The target was a glutamyl-tRNA amidotransferase sequence from Gammaproteobacteria, possibly a single domain of the protein. Its binding site lay near the N terminus, on a largely helical surface bearing both charged and nonpolar side chains.

Target sequence: MKATIQNDVKDAMRAKDREKVTTLRAILAEIQEAELQKRGEGLSEADYLTILNRMVNQRRESIDQFKKADRTDLVEKEEAQLVHIMPYLPEQLSDAEIVAIIDAAMAKLEVSDMSGMGKLMNAVRPELLGKADMGAVSALVKSRLS

The starting design was a 70-residue minibinder that met this surface with two helices.

Starting sequence: PLSPEAIDFIIDFLLDMIRQVMRMMARFARELRRDARNPRRRRRIRRRYRRAIREYIRDNLDMLRFYISN

Folding the sequences together gives this model.
Amino acid sequence: MKATIQNDVKDAMRAKDREKVTTLRAILAEIQEAELQKRGEGLSEADYLTILNRMVNQRRESIDQFKKADRTDLVEKEEAQLVHIMPYLPEQLSDAEIVAIIDAAMAKLEVSDMSGMGKLMNAVRPELLGKADMGAVSALVKSRLS
Amino acid sequence: PLSPEAIDFIIDFLLDMIRQVMRMMARFARELRRDARNPRRRRRIRRRYRRAIREYIRDNLDMLRFYISN
Repeated sequence: MKATIQNDVKDAMRAKDREKVTTLRAILAEIQEAELQKRGEGLSEADYLTILNRMVNQRRESIDQFKKADRTDLVEKEEAQLVHIMPYLPEQLSDAEIVAIIDAAMAKLEVSDMSGMGKLMNAVRPELLGKADMGAVSALVKSRLS
Repeated sequence: PLSPEAIDFIIDFLLDMIRQVMRMMARFARELRRDARNPRRRRRIRRRYRRAIREYIRDNLDMLRFYISN
């Protein structure tokens, strides 16, 4: 994945697409930080998805705050960055697919209240990581366990 | 020929590169403090960060050179 993003930066530079260059370089910076934390070991696919999801979640949180402040200009800026991050994530699951995964996990683990929240989240994370907003998943899980 | 817009892009590109190097240097300092009395680990930490910072700078300067040439 790193090499793909590095090549995409070169293509964006060639196209003089400044927003794309800036966004992709931010991804590479986060990858480099993660590589340094792993003492130069290569990153797994799960490591890449964790980085990309964190970057997406940070921008979604900013979008929510800017919407509350009626800052449409800043919302558009954040959304433009998401356009360049999302292609590196797998296809996103629909709300119905997410609910189905949560309900199946609840049934399988026999979890029905908040005492099982952590167990449930750990069980669904592998299927949902990179395919859903994990903050929204957490909120949906909480509502279904309450 | 470099347009005013291209000059601004080059400046912003360089500023972002410097900011990232500063982040790496801050992490470098934190890791050295964590292993203050372990000379072998400190030596490995220094080698790792020097390589990472040099490679980062080299890769970004190569991209910028490509941009200026095209």

All structures and binding effects described here were computed rather than measured in a laboratory. Each variant carried two binder mutations and was compared with the parent sequence, the best design up to that point.

## Variant 1

F to Q at position 9 was paired with Y to S at position 56. F9, in the first helix, had packed against target M13, R18 and V21, and Y56, in the second, against target Q32. The predicted consequence for complex formation was negligible, and the parent sequence was kept. Q9 hydrogen-bonded to the backbone of target M13, and S56 to target Q32, perhaps compensating for the lost aromatic packing.

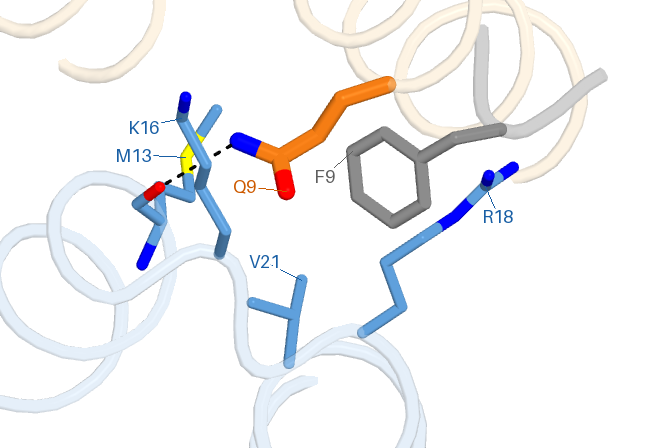
F to Q at position 9 beside target M13, K16, R18 and V21, with the old side chain gray, the new one orange and target residues blue. Throughout, dashed lines are the polar contacts of just the one model drawn; the text counts only contacts that most of the models share.

## Variant 2

The mutations were Y to R at position 56, which lay against target Q32, and L to F at position 64, which grazed target M13. The pair was predicted to destabilize binding and was dropped. R56 packed against and hydrogen-bonded to target Q32, but F64 made no lasting contact. Binder F13 lost target V21 and binder M24 lost target Q32, suggesting a disturbed fit along the first helix.

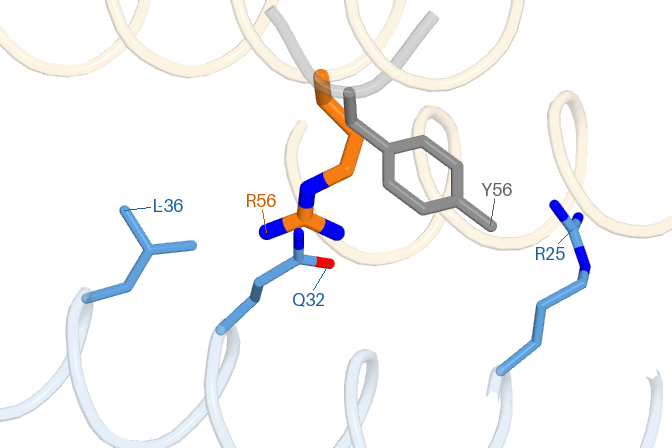
Y to R at position 56, with target R25, Q32 and L36.

## Variant 3

M to L at position 24 accompanied D to N at position 35, both in the first helix. M24 had rested on target Q32 and L36, while D35 had no persistent target contact. The binder was predicted to bind more tightly, and this variant became the parent sequence. L24 retained target Q32, N35 stayed off the interface, and binder Y67 gained packing against target K16. The contacts did not clearly explain the gain.

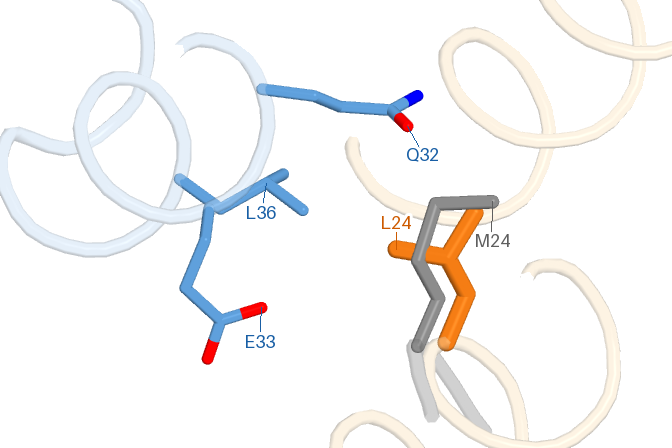
M to L at position 24, with target Q32, E33 and L36.

## Variant 4

R to Y at position 27 was combined with N to I at position 60. R27 had formed a salt bridge with target E33, and N60 a hydrogen bond with target R25. The result was a large predicted loss in complex formation, and the variant was discarded. Y27 hydrogen-bonded to target E33, whereas I60 scarcely reached target R25. Placing a nonpolar side chain beside that arginine may have been costly, although the mutations were not separated.

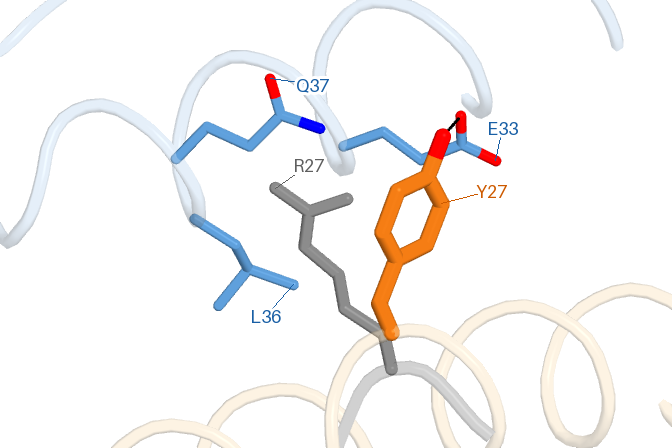
R to Y at position 27, with target E33, L36 and Q37.

## Variant 5

This variant carried R to K at position 27 and Y to W at position 67. R27 had paired with target E33, while Y67 had packed against target M13 and K16 and hydrogen-bonded to target R18. The computed effect was destabilizing, so the parent sequence stood. K27 kept its charge but lost the salt bridge, and W67 retained only target M13. Either loss could have contributed.

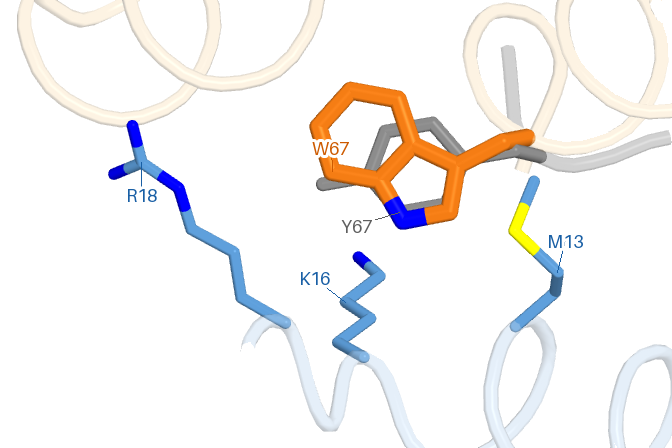
Y to W at position 67, with target M13, K16 and R18.

## Variant 6

F to Y at position 13 came with M to D at position 63. F13 had packed against target M13, V21 and R25, and M63 against target V9 and M13. The binder was expected to bind as before, and neither mutation was retained. Y13 preserved the packing, probably because the ring remained. D63 exchanged nonpolar contacts for a salt bridge with target K10, possibly an even trade.

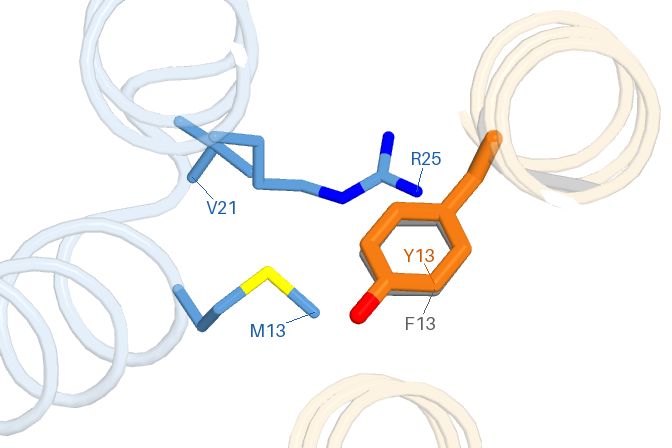
F to Y at position 13, with target M13, V21 and R25.

## Variant 7

The mutations were M to P at position 17 and N to E at position 60. M17 had brushed target R25, to which N60 was hydrogen-bonded. Predicted complex formation suffered greatly, and the pair was rejected. E60 formed a salt bridge with target R25, but binder F9, F13 and L24 each lost a packing contact. Proline lacks the amide hydrogen that a helix needs and may have distorted the first helix, though E60 could also have contributed.

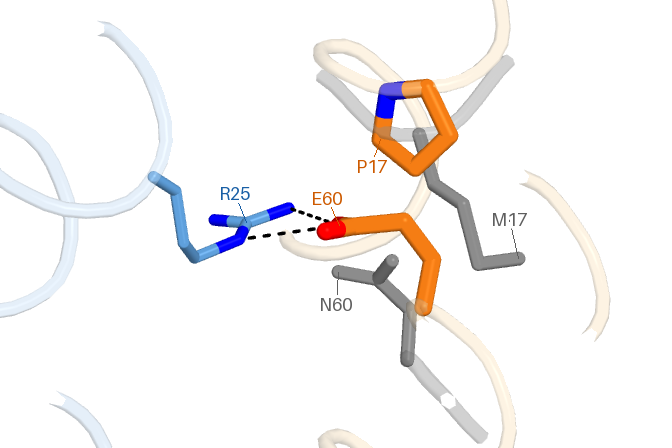
N to E at position 60 and M to P at position 17, with target R25.

## Variant 8

F to Q at position 13 was paired with Y to D at position 67. Both rings had contacted target M13, with F13 also covering target V21 and R25, and Y67 reaching target K16 and R18. The pair was computed to be strongly destabilizing and was dropped. Q13 hydrogen-bonded to target R25 and D67 formed a salt bridge with target K16. However, the packing at position 13 vanished, as did the salt bridge between binder D16 and target R25. The new polar contacts apparently could not make up for these losses.

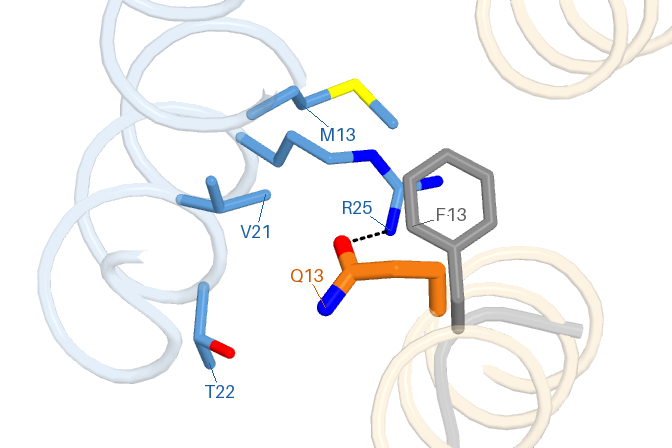
F to Q at position 13, with target M13, V21, T22 and R25.

## Variant 9

L to S at position 24 accompanied Y to F at position 67. L24 had lain against target Q32, and Y67 against target M13, K16 and R18. Looser binding was predicted, and the parent sequence was kept. S24 made only glancing contacts, and F67, lacking the hydroxyl, held target M13 alone. Serine was plausibly too small and polar to fill the space left by leucine.

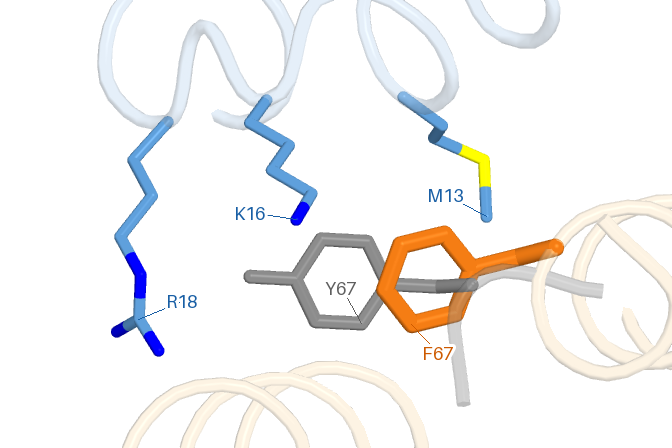
Y to F at position 67, with target M13, K16 and R18.

## Variant 10

E to Q at position 5 was combined with A to W at position 6. Both original residues sat early in the first helix, in marginal contact with target R18. The modelled consequence for complex formation was a loss, and neither mutation was kept. Q5 remained peripheral, while W6 packed against target K16. Removing an acid and adding bulk may have suited this positively charged patch poorly.

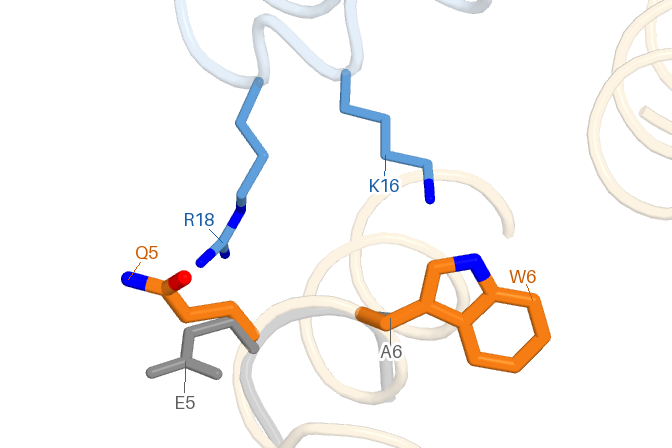
A to W at position 6 and E to Q at position 5, with target K16 and R18.

## Variant 11

The mutations were L to I at position 64, which grazed target M13, and Y to L at position 67, which contacted target M13, K16 and R18. The pair was predicted to be neutral for binding, leaving the parent sequence unchanged. I64 made no lasting contact and L67 kept only target M13, on which binder F66 now also packed. The tyrosine's hydrogen bond therefore seemed dispensable. The contacts did not explain why this variant fared better than those with W67 or F67.

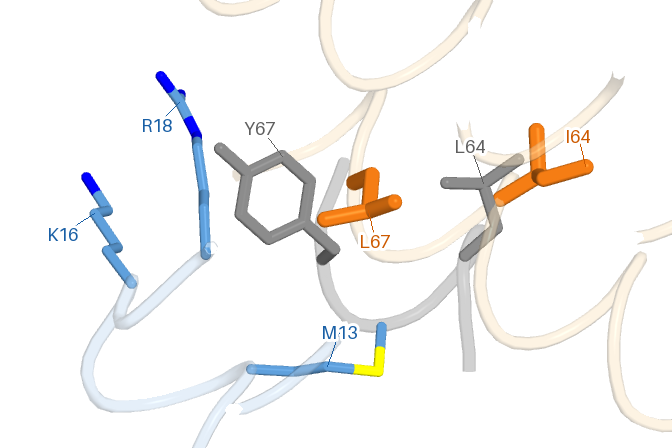
Y to L at position 67 and L to I at position 64, with target M13, K16 and R18.

## Variant 12

R to S at position 27 came with R to E at position 48. R27 had paired with target E33, and R48 had packed against target L36 and R39, close to the latter's like charge. Binding was expected to stay much the same, and the variant was not adopted. Both new residues made only faint contacts. Relief of repulsion may have offset the lost salt bridge, or that bridge may have mattered little.

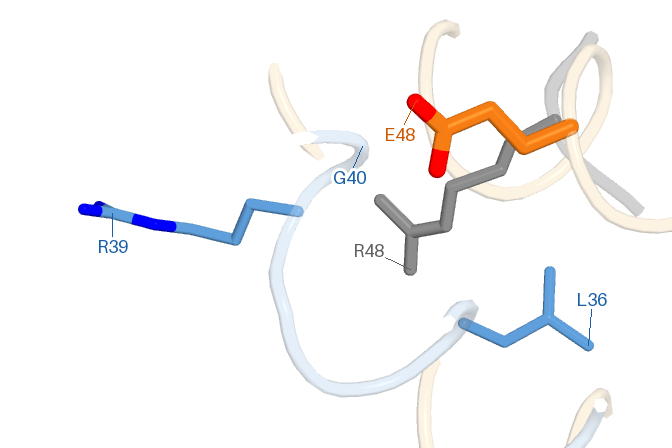
R to E at position 48, with target L36, R39 and G40.

## Variant 13

A to E at position 52 was paired with L to E at position 64, both in the second helix. A52 had made a backbone hydrogen bond with target Q32, and L64 had grazed target M13. The predicted loss in complex formation was large, and the pair was discarded. No reliable binding arrangement emerged, so new contacts could not be assigned. Glutamate may have crowded the close approach at position 52 or disrupted nonpolar packing around position 64.

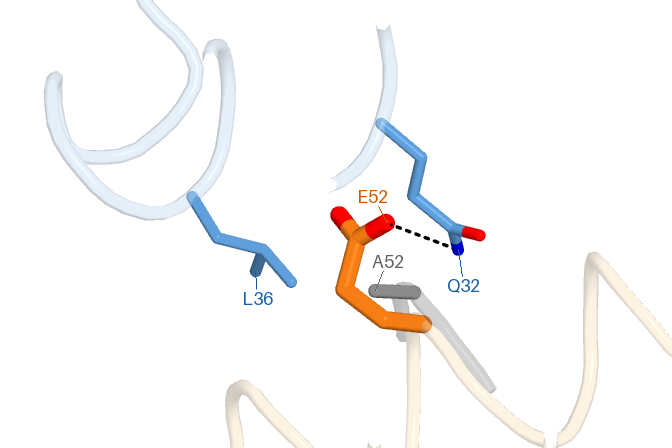
A to E at position 52, with target Q32 and L36.

## Variant 14

This variant carried A to D at position 6 and R to E at position 41. A6 had just reached target R18, and R41, in the second helix, had lain near the like charge of target R39. The computed effect was stabilizing, and this became the parent sequence. D6 formed salt bridges with target K16 and R18, and E41 formed one with target R39. Better charge matching at both ends of the site was the likely reason, with neither mutation's share established.

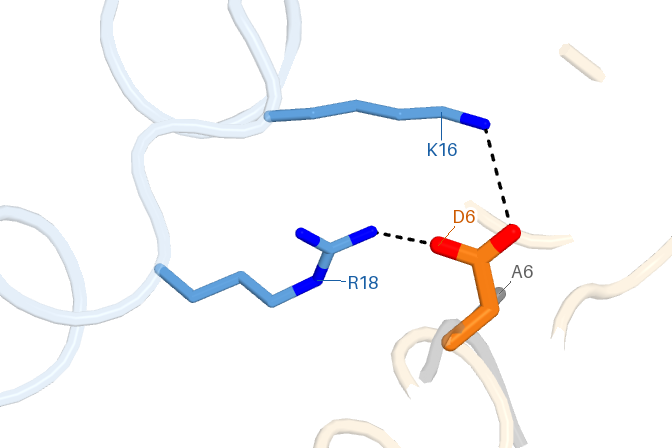
A to D at position 6, with target K16 and R18.

## Variant 15

F to Q at position 13 was combined with N to D at position 60. F13 had covered target M13, V21 and R25, and N60 had hydrogen-bonded to that arginine. The binder was predicted to bind far more loosely, and the parent sequence stood. Q13 hydrogen-bonded to target T22 and R25 but left target M13 and V21. D60 gained a salt bridge with target R25 as binder D16 lost its own. As in variant 8, polar bonds seemed a poor substitute for the ring, although D60 may have shared the cost.

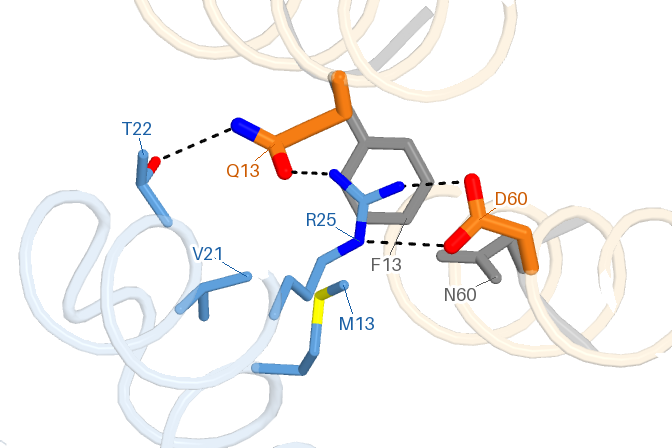
F to Q at position 13 and N to D at position 60, with target M13, V21, T22 and R25.

## Variant 16

A to S at position 52 accompanied M to W at position 63. A52 had made a backbone hydrogen bond with target Q32, and M63 had packed against target V9 and M13. Complex formation showed a predicted gain, and this variant became the parent sequence. S52 added a hydrogen bond to target Q32 and packed against target L36, while W63 spread across target Q6, V9, K10, M13 and L28. The broad indole ring and the small hydroxyl side chain may both have improved the fit.

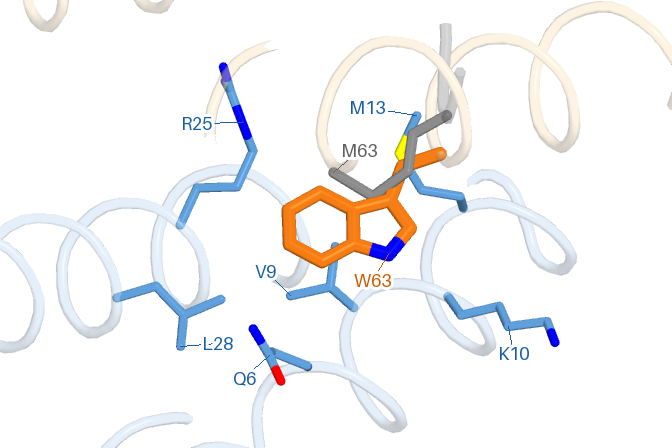
M to W at position 63, with target Q6, V9, K10, M13, R25 and L28.

## Variant 17

The mutations were L to V at position 24, which packed against target Q32, and I to T at position 53, which only skimmed it. The modelled effect on binding was neutral, and the parent sequence was kept. V24 packed against target L36 instead, and T53 remained marginal. One nonpolar contact apparently stood in for another.

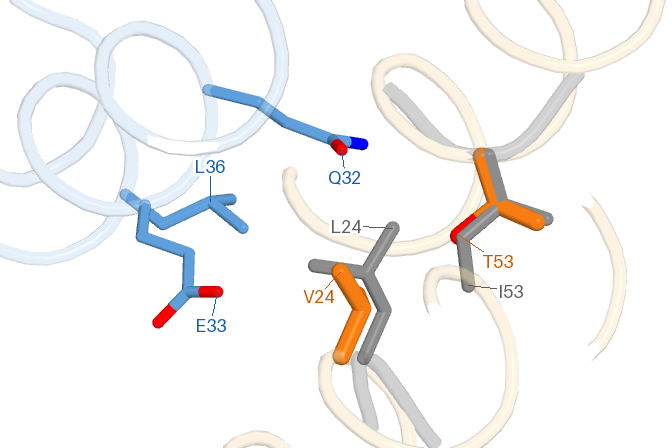
L to V at position 24 and I to T at position 53, with target Q32, E33 and L36.

## Final design and target preferences

Variant 16 was the best design, with a confidently modelled interface and far better predicted binding than the start. It carried D6, L24, N35, E41, S52 and W63, although the E41 salt bridge was not among its final contacts.

Final sequence: PLSPEDIDFIIDFLLDMIRQVMRLMARFARELRRNARNPRERRRIRRRYRRSIREYIRDNLDWLRFYISN

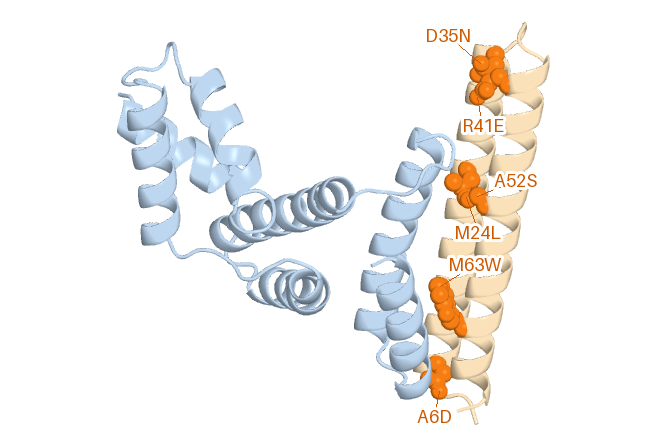
The final complex, with the target pale blue, the binder pale orange and side chains that differ from the start as orange spheres.

Because mutations came in pairs, preferences at single positions remained inferences. The predictions favored nonpolar coverage of target V9, M13, V21 and L28, supplied by binder F9, F13, W63 and Y67. An aromatic ring at position 13 looked especially important, whereas position 9 tolerated glutamine and position 67 leucine. Near target Q32 and L36, they favored leucine or valine at binder position 24 and a small residue such as serine at 52.

Around this packing, the predictions favored acids at binder positions 6 and 41, near target K16, R18 and R39. Target R25 was best served by binder D16 and the neutral amide of N60, since every variant replacing N60 fared far worse. Binder R27 paired with target E33 but appeared dispensable alongside E48. The predictions argued against glutamine at position 13, proline within the first helix, serine at 24 and glutamates at 52 and 64 together, and a new salt bridge did not by itself ensure a gain.